A binder for this site on the replicative DNA helicase of Vibrio faces a mixed surface. Its helices and loops set aromatic and aliphatic side chains beside charged and polar ones, so covering the greasy patches also means finding partners for groups that lose their water.

The target sequence: MATETMMKRKRSRLPPHSLEAEVNLLSGLLYNQTAWPELSSQLHRTLFYGQLHREVFDALAALFTFHREVSFQMLSDELRKRDADAQYYQLQELERYQINAASVTRYAEIVIERYQQREAWFAEHEGY

The starting antibody Fv: VH: QVQLQESGPGLVKPSQTLSLTCSFSGFLLNSVMDGIGWIRQPSGKGLEWLAYIFGIGYKKYNPSLKSRLTISKDTSKNQVSLKITSVTAADTAVYFCARLGDFLADYWGQGTLVTVSS VL: DIQMTQSTSSLSASVGDRVTITCRASQRVIWELAWYQQKPGKAVKLLIFYISILQSGVPSRFSGSGSGTDYTLTISSLQQEDFATYFCQQSWSTRYTFGQGTKLEIK

Co-folded model of the target and the binder:
């Protein structure tokens, strides 16, 4: 217990996060787009630990404002306008093509939970 | 041991293309969290980000220089390259490469001076 | 873009002094504020990230803090090796920006 806790503390020098959950949430929103109306009021860019994930989220949110359907090419084009390249998400797309709507909601919950833990983590480490 | 070393031409004539190489060791460029960035510093001035590239191929360019910049990687050689086209005297600077570990520039090279002069 | 302003370009101090260097962001950078140390002819060193977390190997006399848009780097008891230029940097935006730098000189 103490040894395992010590190792977890050593590895947790970074704020709580799950880059895997963030990738799967973003991929899931792109490929199960009916989830966007259900989740969008809960999602904001500050939920994402990954800086690149914030760019993708901003691009998706912008595209969903004006389009009923968003293709990967549309996302890639939007990211290029923002001086970003979508190659990472192309590779993840091949691995994540089977993400369903229920799984998208679950990944959103993980991302939100990690954000809440991260807020608490920063409050614990602030200003001493 | 993480190490980075810049190499470049030293002197470049106006209107030519400046090519820089960052050779690195002690880490792999293979994740969404690990990258290489290029920063420059004109004499007596501050630091300016130019571009960065992550292990999965994600790239970002400084928008004021975007049309002139190309960043690329060669993972078989542990190298990242930066090209700046159509150089002028304003491009005279010390050029640094740095590792972006967990999105932090945690290790930097010593820098290489490039002078743009006729 | 987020502008980072270090209003003091140079600062003179003696060994043993407590030194505070300030940095202001044009908007909140949440937690993504870092401090770097630059000495001539040497690689730039990351000192502090996420406002207040010391990078591995950085002496405990260095500390960082911040509130709102104002951030500080503090050296509690200045040592000879601490004379350098210090930069703040934000990474909240993927268009990373640096402060202009504060040169810490021996008095």
């Amino acid at each position: 217990m103490a040894t395992e806790t010590m190792m977890k503390r050593k590895r947790s020098r970074l704020p709580p996060h799950s880059l895997e959950a963030e990738v799967n949430l973003l991929s899931g929103l792109l490929y199960n787009q009916t989830a966007w109306p259900e989740l969008s009021s809960q999602l904001h860019r500050t939920l994402f630990y990954g800086q690149l994930h914030r760019e993708v989220f901003d691009a998706l949110a912008a595209l969903f404002t004006f389009h009923r359907e968003v293709s990967f090419q549309m996302l890639s084009d939007e990211l290029r306008k923002r001086d970003a390249d979508a190659q990472y998400y192309q590779l993840q797309e091949l691995e994540r093509y089977q993400i369903n709507a229920a799984s998208v909601t679950r990944y959103a919950e993980i991302v939100i939970e990690r954000y809440q833990q991260r807020e608490a983590w920063f409050a614990e480490h602030e200003g001493y | 041991q993480v190490q980075l070393q810049e190499s470049g031409p030293g002197l470049v004539k106006p209107s030519q293309t400046l090519s820089l190489t960052c050779s690195f060791s002690g880490f792999l460029l293979n994740s969404v969290m690990d990258g290489i960035g290029w920063i420059r510093q004109p004499s007596g001035k501050g630091l300016e980000w130019l571009a960065y590239i992550f292990g999965i191929g994600y790239k970002k360019y400084n928008p004021s220089l975007k049309s002139r910049l190309t960043i690329s990687k060669d993972t078989s050689k542990n190298q990242v390259s930066l090209k700046i086209t159509s150089v002028t005297a304003a491009d005279t600077a010390v050029y640094f490469c740095a590792r972006l570990g967990d999105f932090l520039a945690d290790y930097w090279g010593q820098g290489t001076l490039v002078t743009v002069s006729s | 873009d987020i502008q980072m302003t270090q209003s003091t370009s140079s600062l003179s101090a003696s060994v043993g002094d407590r030194v505070t260097i300030t940095c202001r962001a044009s908007q909140r950078v949440i937690w993504e504020l870092a401090w770097y140390q630059q000495k001539p002819g040497k690689a730039v060193k990351l000192l502090i990230f996420y406002i207040s977390i010391l990078q591995s190997g950085v002496p405990s006399r260095f500390s960082g803090s911040g509130s709102g848009t104002d951030y500080t780097l503090t050296i509690s008891s200045l040592q000879q090796e601490d004379f350098a230029t210090y930069f703040c940097q934000q990474s909240w935006s993927t268009r990373y920006t640096f402060g202009q730098g504060t040169k810490l000189e021996i008095k």

All structures here are computed, and each change in binding reflects how a prediction model rates the variant's interface, with nothing measured. Numbering is sequential along each chain. Binder residues are marked heavy or light, and unmarked residues belong to the target. The starting Fv is the current lead until a design improves on it.

The first design makes the substitution light Thr94Ser in CDR-L3, where threonine lies against target Gln51 and Glu55 and hydrogen-bonds to the latter. The predicted effect is neutral. Serine keeps the hydrogen bond and gives up the packing, which suggests that the methyl group adds little.

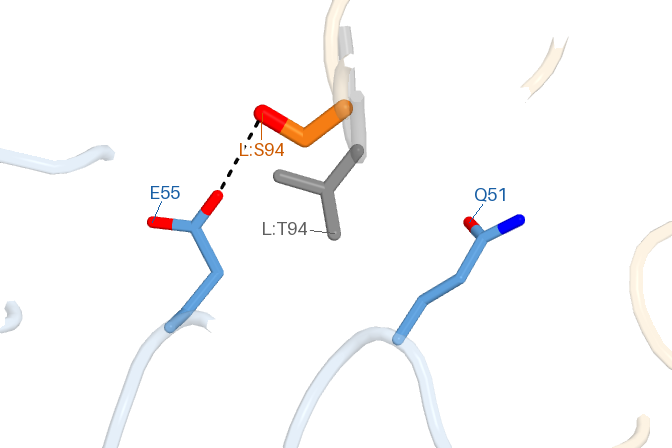
Light Thr94Ser beside target Gln51 and Glu55, with the old side chain gray, the new one orange and target residues blue. The close-ups each come from a single predicted structure, whose polar contacts are dashed; a bond that most other predictions lack is treated as absent in the text.

Light Trp31Ser replaces a CDR-L1 indole that rests on target Phe122 and Glu126. The predicted loss is large, and the model cannot place the binder with confidence. Serine is probably too small and polar to cover this partly aromatic patch.

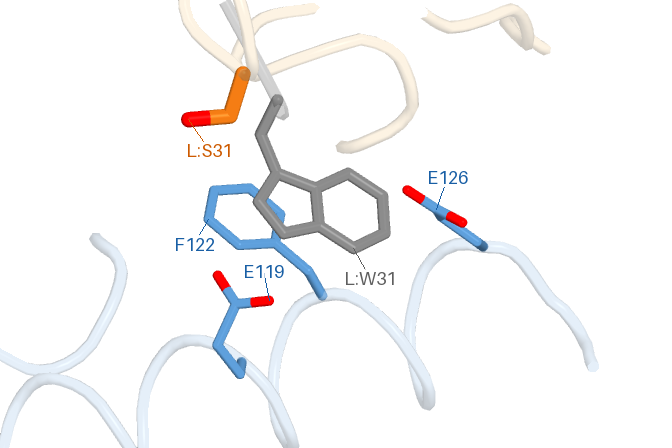
Light Trp31Ser with target Glu119, Phe122 and Glu126.

Heavy Phe103Gln comes paired with light Phe49Tyr. The first ring, in CDR-H3, covers target Gly50 and Gln51, while the second, in the framework, only grazes Arg13. The calculation is indifferent to the pair. Glutamine keeps the packing and hydrogen-bonds to the backbone of target Tyr49 and Gln51, and the new tyrosine has no lasting contact. Polar bonds may make up for the lost ring.

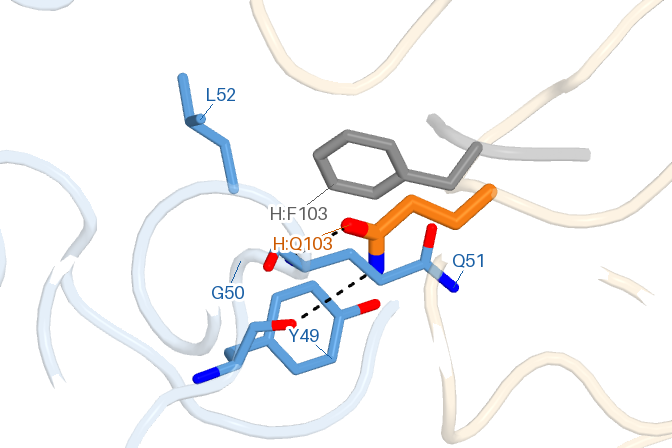
Heavy Phe103Gln with target Tyr49, Gly50, Gln51 and Leu52.

Heavy Val32Gly alters a CDR-H1 residue that just brushes target Leu19, Leu52 and His53. It is computed to be strongly unfavorable, and no reliable binding geometry emerges. Such faint contacts do not explain the result, but glycine may leave the loop too flexible to hold its shape.

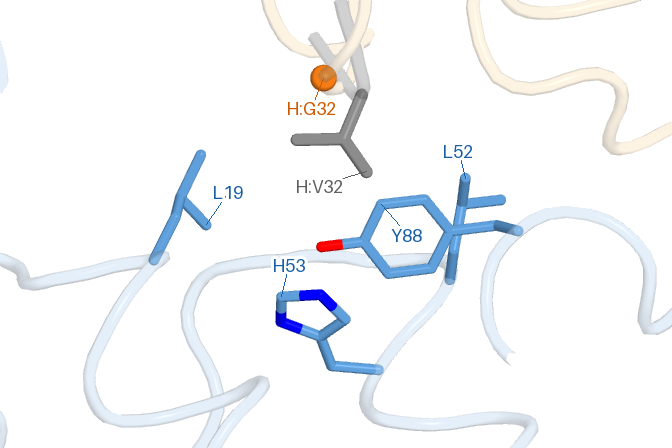
Heavy Val32Gly, laid onto the earlier design's pose, with target Leu19, Leu52, His53 and Tyr88.

The next design combines heavy Gly57Ala, at a CDR-H2 position skirting target Asp85 and Gln87, with heavy Phe103Tyr, at the ring over Gly50 and Gln51. The predicted effect is positive, and this becomes the current lead. Both new residues keep their predecessors' contacts, while light Trp31 gains packing against target Tyr128. A stiffer loop or a more polar ring could help, though neither substitution can be credited alone.

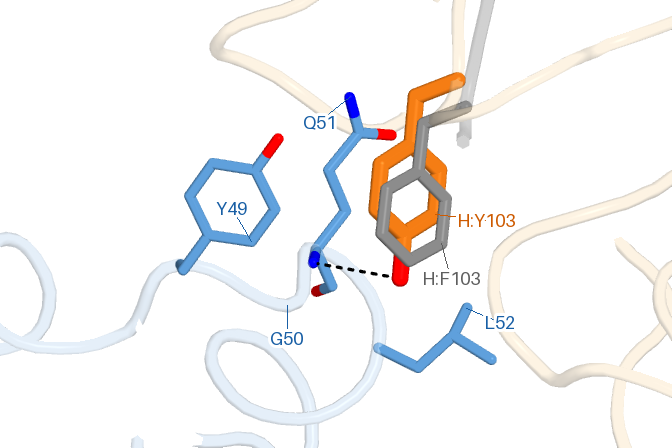
Heavy Phe103Tyr with target Tyr49, Gly50, Gln51 and Leu52.

Heavy Tyr103Arg and light Thr94Arg change two neighbors of target Gln51, with the tyrosine also touching Gly50 and the threonine bonding to Glu55. The calculation strongly disfavors the design and yields no trustworthy pose. Two long cations may be hard to fit so near target Arg54, although either could be responsible.

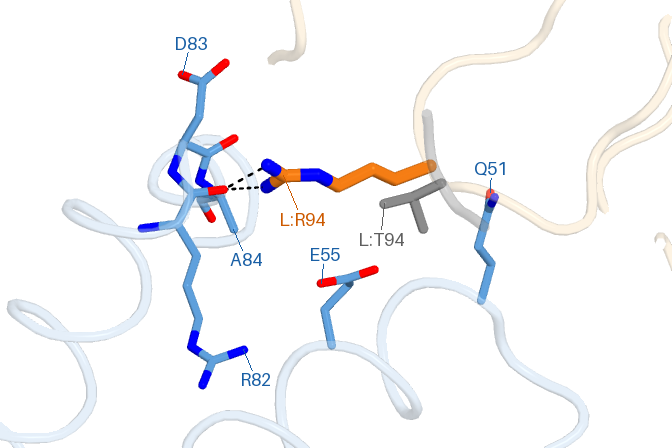
Light Thr94Arg with target Gln51, Glu55, Arg82 and Asp83.

Heavy Val32Gln is tried with heavy Tyr58Ala. The valine sits at the fringe of target Leu19 and Leu52, and the CDR-H2 tyrosine lies on Leu52 and Ala84 while bonding to Glu55. Predicted binding is about unchanged. Glutamine packs against Leu19 and bonds to His53, whereas alanine scarcely reaches the target. Heavy Lys59 loses its backbone bond to Asp85, and heavy Lys60 trades the backbone of Arg82 for that of Asp83. Gains in one loop may offset losses in the other.

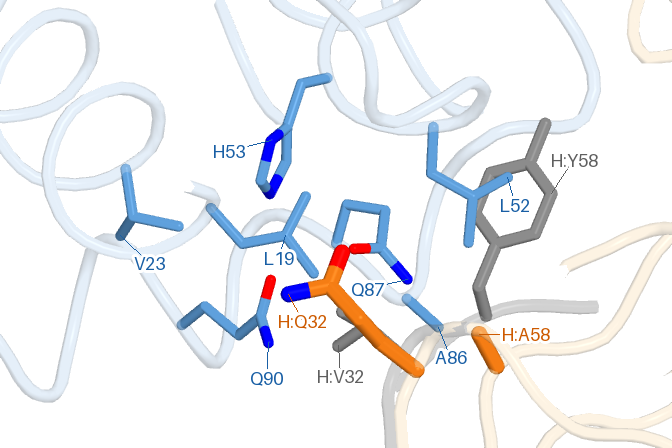
Heavy Val32Gln and heavy Tyr58Ala with target Leu19, Leu52, His53, Ala86 and Gln87.

Heavy Tyr58Trp replaces that same tyrosine, alongside light Ser91Gly at a CDR-L3 residue whose backbone bonds to target Gln51. The result is a predicted loss. The indole spreads over Leu52, Val56, Leu79, Ala84 and Ala86 but lacks the bond to Glu55, and glycine keeps the backbone bond. The wider hydrophobic contact may not repay the missing polar bond or a looser CDR-L3.

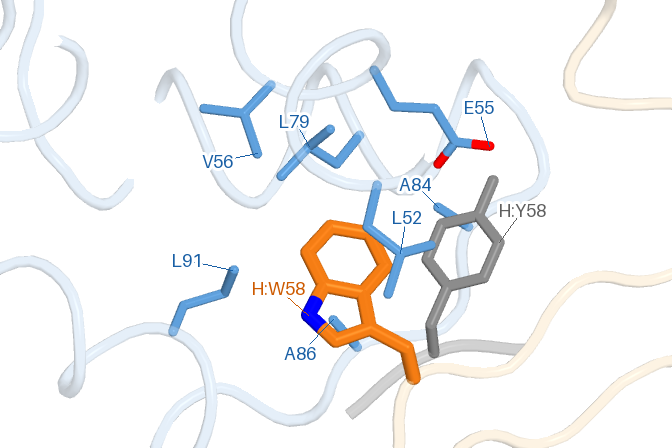
Heavy Tyr58Trp with target Leu52, Glu55, Val56, Leu79, Ala84 and Ala86.

Heavy Gly101Phe and heavy Leu104Thr alter CDR-H3 residues that have no persistent contact with the target. The pair is computed to be favorable and is carried into the current lead. Phenylalanine reaches Leu14, threonine stays off the target, and heavy Asp102 now packs against and bonds to target Tyr49. Contacts lapse between heavy Met33 and Leu19, and between heavy Tyr58 and Ala84, as does the bond from light Glu32 to Gln51. The benefit may come from a reshaped CDR-H3 as much as from the added ring.

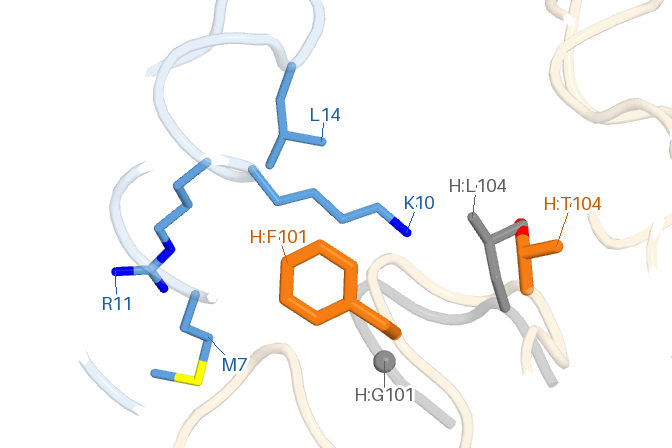
Heavy Gly101Phe and heavy Leu104Thr with target Met7, Lys10, Arg11 and Leu14.

Light Ser91Asn revisits the residue whose backbone bonds to target Gln51. The calculation shows no clear preference, so the current lead stands. The bond survives, as expected for one that uses no side-chain atoms. New contacts appear elsewhere, including heavy Lys60 against Ala84 and a backbone bond from heavy Tyr61 to Asp83, without evident benefit.

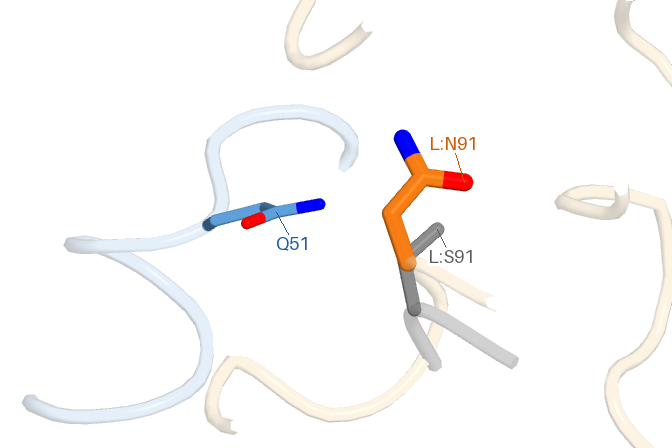
Light Ser91Asn with target Gln51.

Heavy Ile56Asp changes a CDR-H2 residue with no regular target partner, and light Glu32Arg changes a CDR-L1 residue salt-bridged to target Arg54. Together their predicted effect is negative. The aspartate finds no partner, and the arginine only skims target Tyr49. The binder shifts, bringing heavy Tyr58 to Asp85 and Tyr89 while heavy Lys60 loses Glu55, Arg82 and Asp83. Repulsion from Arg54 is a plausible cause, though the design does not isolate it.

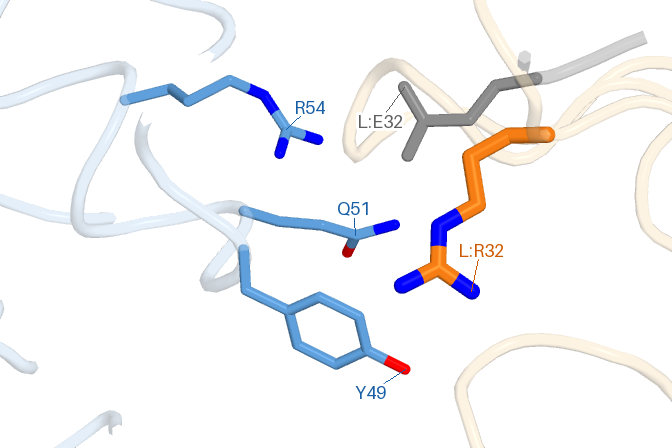
Light Glu32Arg with target Tyr49, Gln51 and Arg54.

Heavy Val32Ile is combined with the reversion heavy Phe101Gly. In the current lead these residues lean on target Leu19 and Leu14, respectively. There is no clear predicted gain or loss, and neither substitution is kept. In a shifted pose, isoleucine meets His53, glycine leaves Leu14 and heavy Asp102 loses target Tyr49, while heavy Met33 regains Leu19 and light Glu32 regains Gln51. The phenylalanine therefore seems dispensable, at least in this setting.

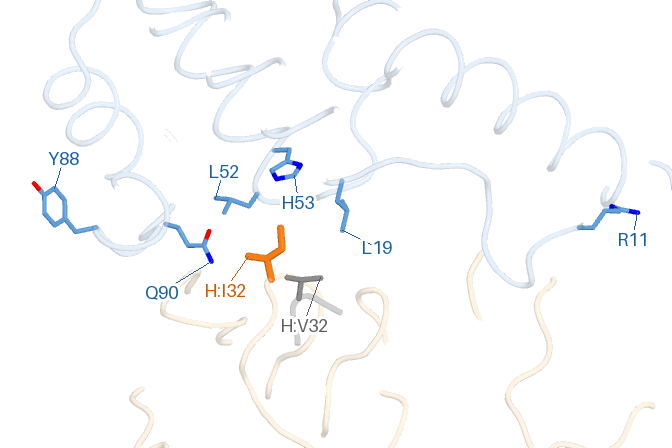
Heavy Val32Ile with target Leu19, Leu52, His53 and Tyr88.

Heavy Asp102His acts alone on the CDR-H3 residue that touches target Leu14 and Tyr49 and hydrogen-bonds to the latter. It is favored by the calculation and becomes the current lead. Histidine keeps those contacts, but the binder resettles. Heavy Tyr52 and heavy Tyr58 now bond to Gln51, and heavy Met33 returns to Leu19. Light Ser91 and light Thr94 lose their bonds to Gln51 and Glu55, and light Trp31 leaves Glu119. A mostly neutral ring may suit the leucine and tyrosine better than a carboxylate, which is costly to desolvate.

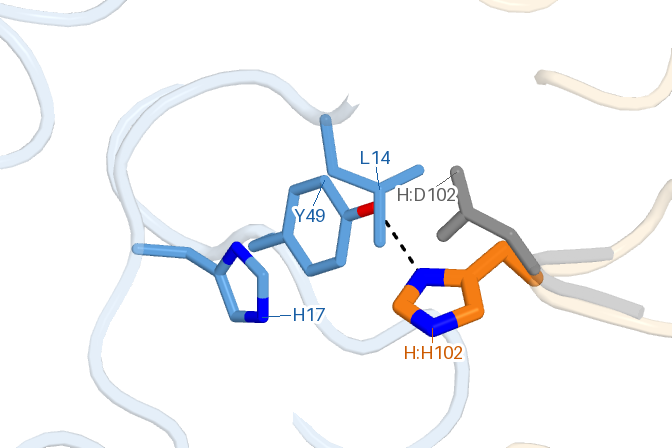
Heavy Asp102His with target Leu14, His17 and Tyr49.

Light Trp31Met and light Tyr50Leu exchange rings for nonaromatic hydrophobic side chains. The tryptophan spans target Thr46, Tyr49, Arg118 and Phe122, and the CDR-L2 tyrosine lies against Pro15, Tyr49 and Phe122, bonding to Tyr49. A large predicted loss follows. Methionine retains Arg118 and Phe122, and leucine retains Pro15 and Phe122, but neither holds target Tyr49. Gln51 also swaps its bonds with heavy Tyr52 and heavy Tyr58 for light-chain partners. Hydrophobicity alone appears insufficient at one or both positions.

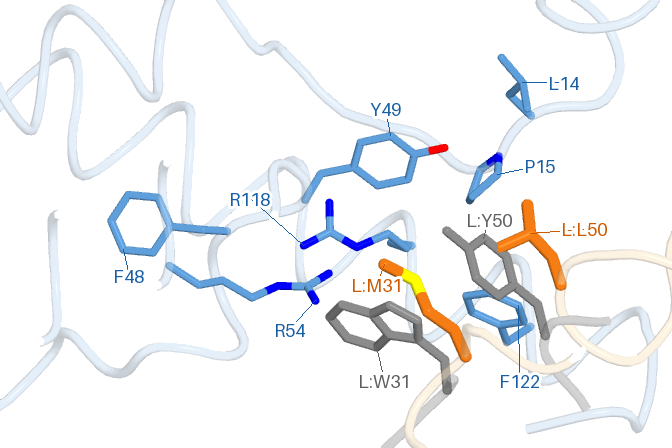
Light Trp31Met and light Tyr50Leu with target Pro15, Tyr49, Arg118 and Phe122.

Heavy Val32Ile returns with heavy His102Asp. The valine now rests on target Tyr88, and the histidine engages Leu14 and Tyr49. This design is computed to be unfavorable. Isoleucine contacts Leu19 and His53, and aspartate keeps the histidine's partners, but the pose moves and heavy Tyr52 and heavy Tyr58 release Gln51. Since isoleucine was tolerated in an earlier pair and histidine helped on its own, the reversion is the likelier cause.

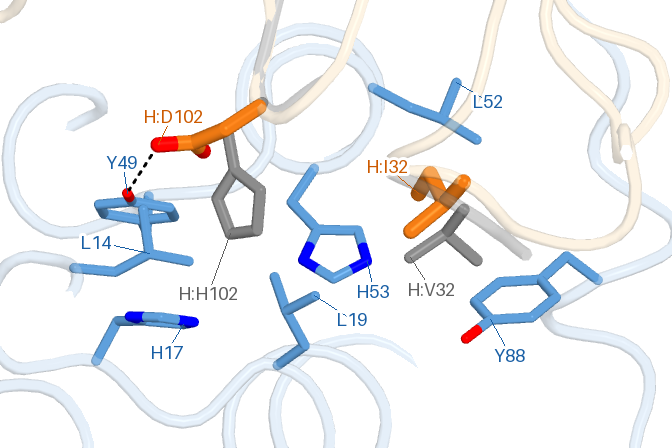
Heavy His102Asp and heavy Val32Ile with target Leu14, Leu19, Tyr49, His53 and Tyr88.

The best design overall carries the heavy-chain substitutions Gly57Ala, Gly101Phe, Asp102His, Phe103Tyr and Leu104Thr, with the light chain unchanged. It shows a large predicted gain over the start, and its interface is modelled with confidence.

Its sequence: VH: QVQLQESGPGLVKPSQTLSLTCSFSGFLLNSVMDGIGWIRQPSGKGLEWLAYIFGIAYKKYNPSLKSRLTISKDTSKNQVSLKITSVTAADTAVYFCARLFHYTADYWGQGTLVTVSS VL: DIQMTQSTSSLSASVGDRVTITCRASQRVIWELAWYQQKPGKAVKLLIFYISILQSGVPSRFSGSGSGTDYTLTISSLQQEDFATYFCQQSWSTRYTFGQGTKLEIK

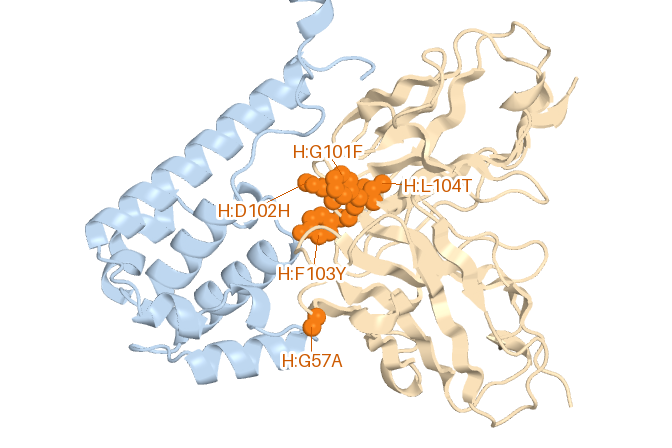
The whole final complex, with the target pale blue, the binder pale orange and the side chains that differ from the start as orange spheres.

The predictions favor aromatic cover for the patch around target Tyr49 and Phe122, supplied by light Trp31 and light Tyr50, with heavy His102 in preference to aspartate against Leu14 and Tyr49. Around target Gln51 they favor side chains that can both pack and hydrogen-bond, here the tyrosines at heavy 52, 58 and 103 and light 96. Complementary charges complete the modelled interface, with light Glu32 facing Arg54, heavy Lys60 facing Glu55 and heavy Lys66 facing Asp83.

Light 94 accepts serine or threonine, light 91 accepts serine or asparagine, and heavy 32 appears to allow several side chains. The clearest things to avoid are glycine at heavy 32 and serine at light 31. Paired substitutions also argue against removing both light-chain rings near target Phe122, crowding Gln51 with arginines, reversing the charge opposite Arg54, and combining tryptophan at heavy 58 with glycine at light 91.